Biochemist: The target is a DUF1579 domain-containing protein, with this sequence: MRNKSLDLLNPYIGKWKTEGLTMLGDIITGTDTYEWVDGGFFLKHQVDLMRGDKTIRSLEITHYDDMEEVFRSQSFDNEGCISISTLKIYDDIILIFADNERFKGNFKTNTIEGTWEQFDGKNWVQWMDIKLTRIYL

The starting minibinder is: DEDTEEVLEILRAIMDELEDKVSELLEGQSSEVRNTVKQATNVFIFKLLRLGLLLLDNGVSIDDIEEILEELAEAFLEAVEEFIEEQ

In silico complex, binder last:
């Protein structure tokens, strides 16, 4: 049976223009695209970004973990790395947690804004601010 | 200020070079090794950032800061090579 918590992901569906800035001054540009895998159990998230001159491409699949009551994501990127994270949504607040990275952001109408932090071995350091703006097609 | 901006430019150049060299070292390595090294590299880069700004706040010259950070980045790359050889 499909968990109704997956409906929390519906507002993300579509294509988004992504803009950002890292604390080292690299500009982030590109798109993020979300769509349901047929059946509605898995959210497909395609990342197509640039950080400065570096291409960032990944495919991320998100599902709901019924036992732990959280969203879980697995990401496969253009450097051959596999990443795992959890996602929590509370009203307009979006929280993402991974081993050495975390995100806090807000969903506001047709935008998502937030900040990524990186763990440096001792402290969490603000790394990157991003803003996604929905592209209407 | 201008000194902070100069240290951040040094760090950005070091980060770009480090990421490129790590990518070369990871050619042909398994996903497990790639994930481990990439995570360690990210943690290390932010340790360098913290150290660079700390040195600047304590009056170390920008030339000395650059030399220190570059030496640490080189040492990190040697550690990555040793880790890969052990796999």

Structural biologist: All the structures and binding effects we discuss are predicted by computation, not measured.

Biochemist: What does p.Ser23Asp do to the binder?

Structural biologist: Predicted binding is weaker, so the starting design remains the template, the one we build on. Ser23, in the binder's first helix, only grazes target Glu79. The aspartate design has no reliable pose, but placing a negative charge near that glutamate plausibly causes repulsion.

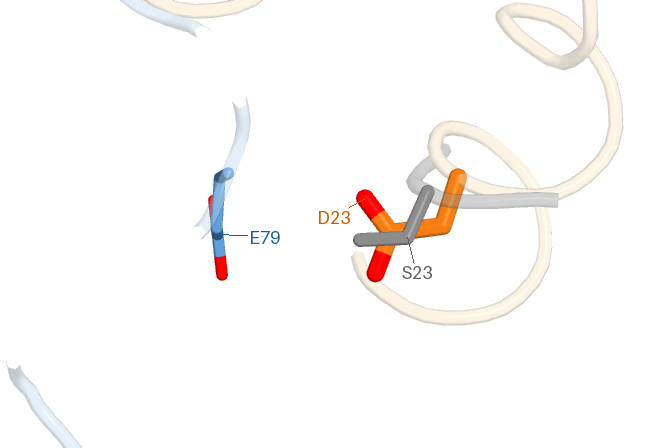
The p.Ser23Asp site beside target Glu79, with the old side chain gray, the new one orange and target residues blue. The close-ups each come from a single predicted structure, whose polar contacts are dashed; only those that persist from model to model count as bonds in the text.

Biochemist: What about p.Arg34Tyr, in the second helix?

Structural biologist: The modelled interface deteriorates sharply, and we keep arginine. Binder Arg34 hydrogen-bonds to the backbone of target Glu79 and rests against Gly80. With tyrosine, the binder cannot be placed confidently. A rigid, neutral ring may be a poor replacement for a flexible, positive side chain beside this acidic loop.

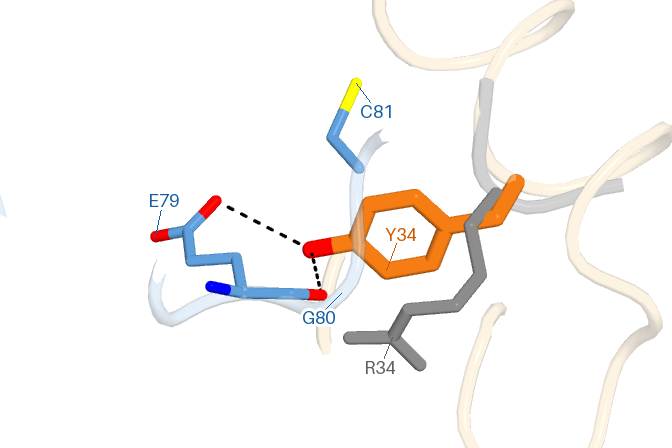
The p.Arg34Tyr substitution with target Glu79, Gly80 and Cys81.

Biochemist: How does p.Leu49Met fare?

Structural biologist: It ranks about the same and is not adopted. Leu49, in the binder's second helix, packs against target Met23, and methionine reaches Leu24 as well. Binder Leu11 also gains contact with Leu24, but binder Arg12 loses its salt bridge to target Asp26. Another flexible hydrophobic residue seems acceptable here, with gains and losses perhaps cancelling.

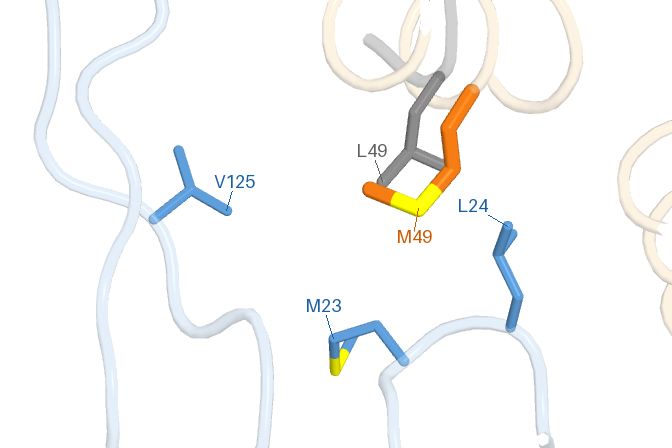
The p.Leu49Met substitution with target Met23, Leu24 and Val125.

Biochemist: And p.Arg12Tyr, in the first helix?

Structural biologist: Computed binding goes down steeply, so the template stands. Binder Arg12 lies against target Leu24 and Asp26, hydrogen-bonding to the backbone of the former and forming a salt bridge with the latter. The tyrosine design yields no trustworthy pose. Losing the positive charge near Asp26 is a likely cause, and the ring's bulk may contribute.

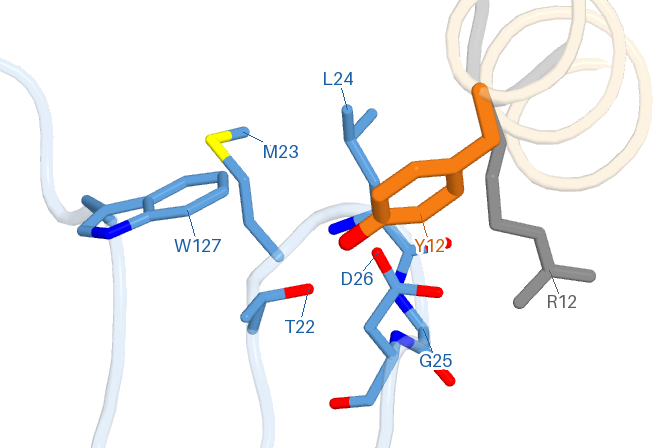
The p.Arg12Tyr variant laid onto the earlier design's pose, with target Thr22 through Asp26 and Trp127.

Biochemist: What happens with p.Arg12Lys?

Structural biologist: The modelled interface improves, and this becomes the template. Lysine retains the packing and salt bridge with target Asp26 while giving up arginine's contacts with Leu24. Together with the tyrosine result, that suggests the charge matters more than the backbone hydrogen bond. The contacts do not explain why lysine outranks arginine.

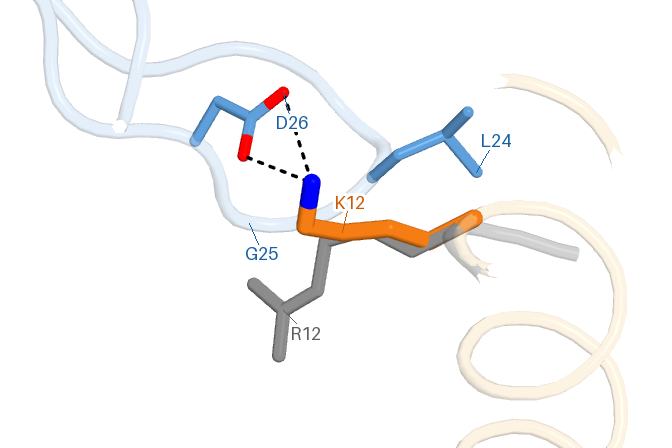
The p.Arg12Lys substitution with target Leu24, Gly25 and Asp26.

Biochemist: What comes of p.Leu11Tyr, next door?

Structural biologist: It ranks worse than the Lys12 template and is dropped. Binder Leu11 just brushes target Leu24. Tyrosine packs against it properly, but binder Leu8 loses its own contact with that residue. The larger ring may simply displace a useful neighbor.

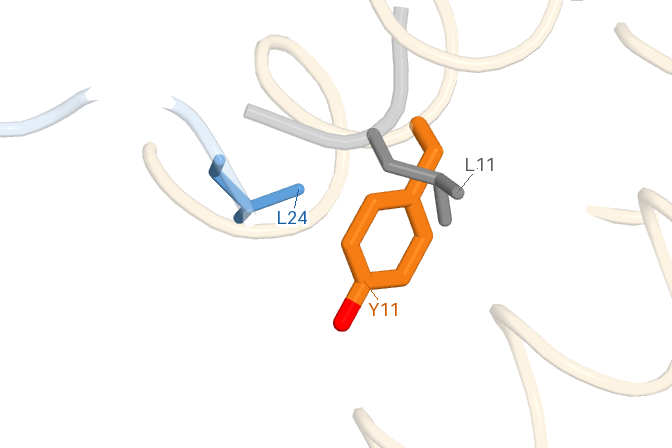
The p.Leu11Tyr substitution beside target Leu24.

Biochemist: How about p.Arg34Trp?

Structural biologist: Predicted binding is much weaker, so Arg34 stays. In the template it donates a hydrogen bond to the backbone of target Glu79, whereas tryptophan leaves the binder's placement uncertain. This echoes tyrosine, and suggests that the site tolerates bulky, uncharged rings poorly.

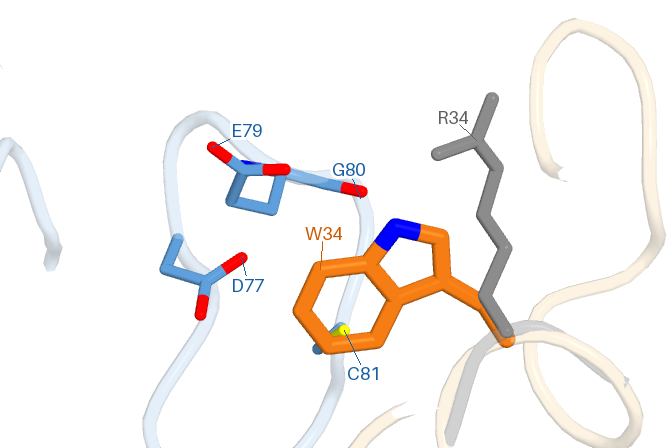
The p.Arg34Trp variant laid onto the earlier design's pose, with target Asp77, Glu79, Gly80 and Cys81.

Biochemist: What is the effect of p.Leu49Tyr?

Structural biologist: Computed binding goes down, and we retain leucine. Like methionine, tyrosine extends this position's reach from target Met23 to Leu24. However, binder Leu8 comes away from Leu24, and binder Phe46 from target Asp120. A stiff ring probably disturbs the surrounding packing in a way that pliable methionine avoids.

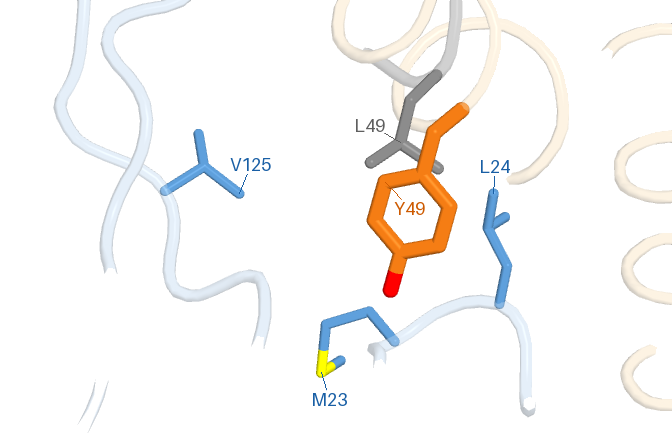
The p.Leu49Tyr substitution with target Met23, Leu24 and Val125.

Biochemist: And p.Leu8Gly?

Structural biologist: The modelled interface deteriorates, leaving the template as it is. Leu8, in the binder's first helix, packs against target Leu24, which glycine hardly reaches. Removing the side chain gives up hydrophobic contact, and glycine's flexibility may also destabilize the helix.

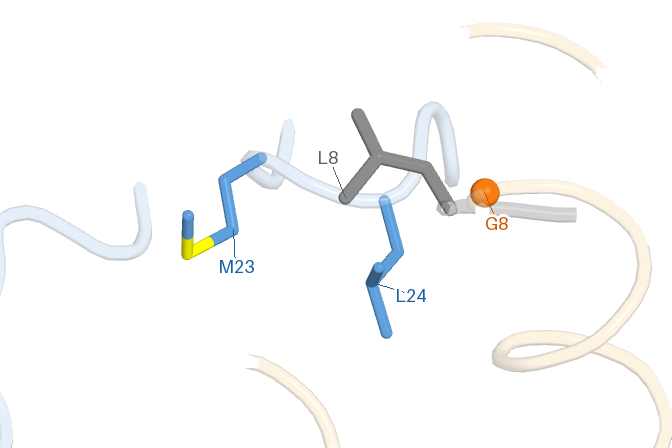
The p.Leu8Gly substitution with target Met23 and Leu24.

Biochemist: What does the charge reversal p.Glu9Lys do?

Structural biologist: Predicted binding is essentially unchanged, and it is not carried forward. Neither glutamate nor lysine at this first-helix position makes a persistent contact with the target, which probably explains why the sign of the charge matters so little.

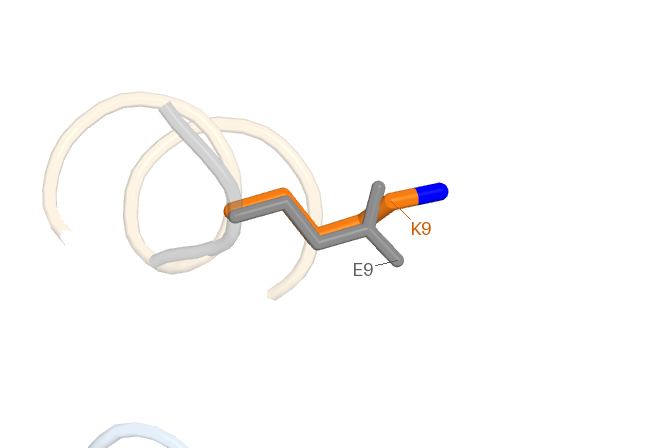
The p.Glu9Lys substitution, with no target residue close enough to be drawn.

Biochemist: How does p.Met15Arg turn out?

Structural biologist: Predicted binding is stronger, so the template now carries Lys12 and Arg15. Met15, in the binder's first helix, packs against target Leu24. Arginine instead forms a salt bridge with target Asp26 and lies against target Arg51, despite their like charges. Binder Lys12 gives up its bridge to Asp26, and binder Asp16 no longer sits close to that acidic residue. I infer that Arg15 is a better-placed partner for Asp26, and that relieving the repulsion from Asp16 helps.

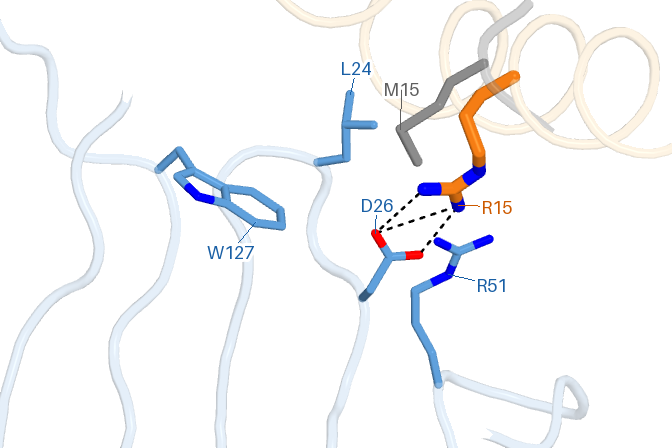
The p.Met15Arg substitution with target Leu24, Asp26, Arg51 and Trp127.

Biochemist: What about p.Lys47Gln, in the second helix?

Structural biologist: Computed binding holds steady, and so does the template. Lysine and glutamine both only skim target Asp120, although binder Arg50 gains packing against it in the glutamine design. The charge at position 47 appears dispensable, perhaps because it is so loosely engaged.

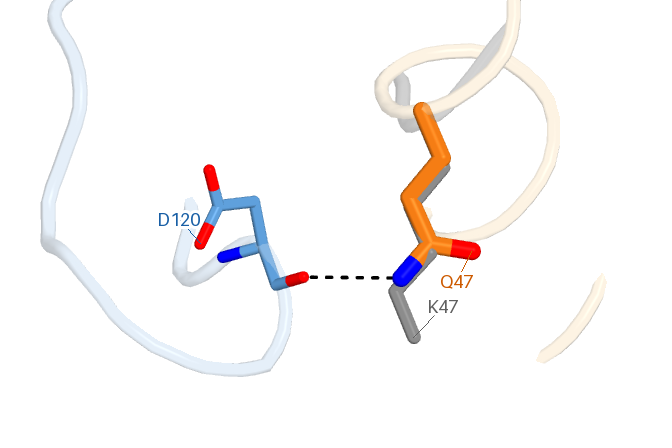
The p.Lys47Gln substitution beside target Asp120.

Biochemist: And p.Leu8Val?

Structural biologist: This design ranks worse, so Leu8 stays. In the current template, leucine touches target Met23 and Leu24 only lightly, while valine does pack against Leu24, so the contacts do not account for the result. Valine, like glycine, is less favorable in a helix than leucine, which could explain both outcomes.

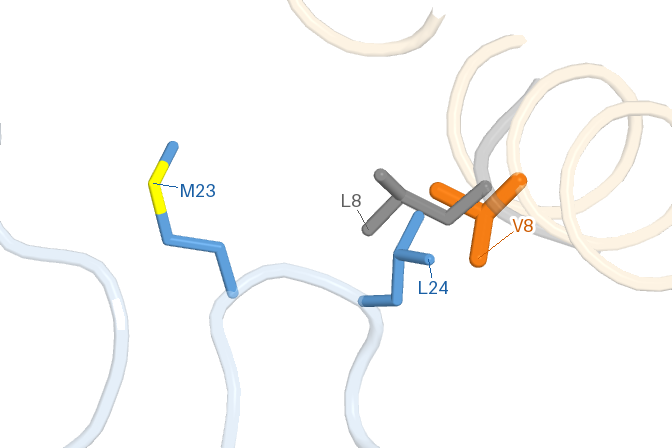
The p.Leu8Val substitution with target Met23 and Leu24.

Biochemist: What happens with p.Arg34Lys?

Structural biologist: The ranking is about level, and the template keeps arginine. Lysine loses the hydrogen bond to the backbone of target Glu79 and rests on Gly80. Nearby, binder Asn35 releases target Cys81 and Ile82, while binder Ser31 gains a hydrogen bond to the Gly80 backbone and packs against Ile82. Since lysine is tolerated and both aromatics are not, a flexible, positive side chain seems more important than that particular bond to Glu79.

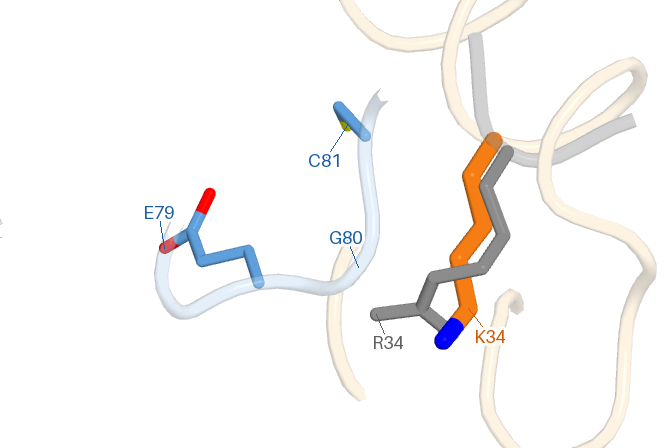
The p.Arg34Lys substitution with target Glu79, Gly80 and Cys81.

Biochemist: What does p.Phe46Ala do?

Structural biologist: The modelled interface improves greatly, and Ala46 joins the template. Phe46, in the binder's second helix, contacts target Gln118, Asp120, Val125 and Trp127; alanine retains only Asp120 and Trp127. Elsewhere, binder Arg15 gains packing against target Leu24, and binder Ser31 engages target Gly80 and Ile82 as binder Asn35 lets go of Cys81 and Ile82. That exchange also occurs with Lys34, without benefit, so it is unlikely to be the whole explanation. The phenyl ring may prop the helix away from the target, with alanine letting it settle better.

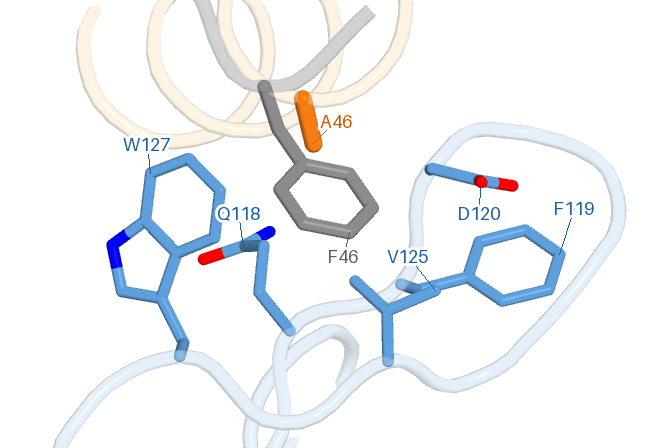
The p.Phe46Ala substitution with target Gln118, Phe119, Asp120, Val125 and Trp127.

Biochemist: How does p.Asn42Lys compare with that template?

Structural biologist: Predicted binding is much the same, so we keep asparagine. Asn42, in the binder's second helix, makes only glancing contact with target Glu101 and Gln118. Lysine forms a salt bridge with Glu101, but the cost of shedding water and restraining a long side chain may offset the attraction.

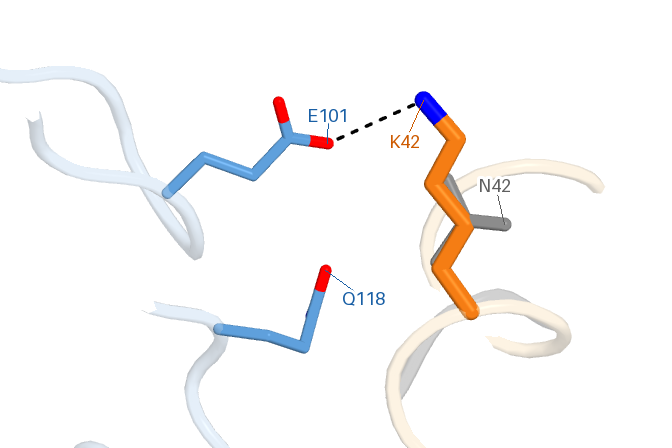
The p.Asn42Lys substitution with target Glu101 and Gln118.

Biochemist: And p.Asn35Val?

Structural biologist: Computed binding shows no real change, and the substitution is left out. Binder Asn35 now only fringes the target strand at Cys81, Ile82 and Ser83. Valine packs against Cys81, but binder Gln39 loses its hydrogen bond to target Asn100, and binder Leu49 its contact with target Leu24. The trade appears to be even.

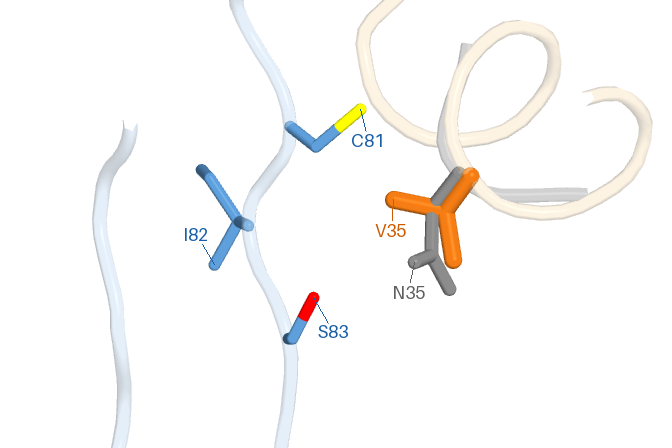
The p.Asn35Val substitution with target Cys81, Ile82 and Ser83.

Biochemist: Which design is best overall?

Structural biologist: The one carrying p.Arg12Lys/p.Met15Arg/p.Phe46Ala. It ranks far better than the start, and its interface is predicted with confidence. Its sequence is: DEDTEEVLEILKAIRDELEDKVSELLEGQSSEVRNTVKQATNVFIAKLLRLGLLLLDNGVSIDDIEEILEELAEAFLEAVEEFIEEQ

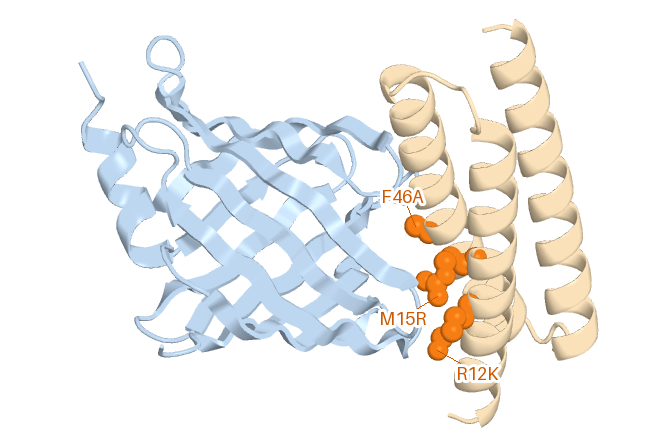
The whole final complex, with the target pale blue, the binder pale orange and side chains that differ from the start shown as orange spheres.

Biochemist: So what does this target want from a binder?

Structural biologist: The predictions favor complementary charges around compact hydrophobic packing. On the binder's first helix, Arg15 pairs with target Asp26, Asp16 with target Arg51, and Glu19 with target Arg51 and Lys54. Lysine is preferred at position 12, although it ends up without a steady contact, and leucine at positions 8 and 11, near target Leu24.

On the second helix, position 34 favors arginine or lysine beside target Glu79 and Gly80, and binder Lys38 forms a salt bridge with Glu79. Binder Ser31 and Gln39 hydrogen-bond to target Gly80 and Asn100, respectively, while binder Arg50 pairs with target Asp120. Binder Ile45, Ala46 and Leu49 cover target Trp127, with small alanine strongly preferred over phenylalanine at 46 and leucine or methionine suiting 49. The contacts of positions 31, 38, 39, 45 and 50, like those of 16 and 19, are untested by substitution.

The predictions argue against aromatic rings at binder positions 11, 12, 34, 46 and 49, aspartate at 23, and glycine or valine at 8. The changes tried at 9, 35, 42 and 47 make little difference, even where they add a contact, so each new interaction has to be weighed against what happens across the rest of the interface.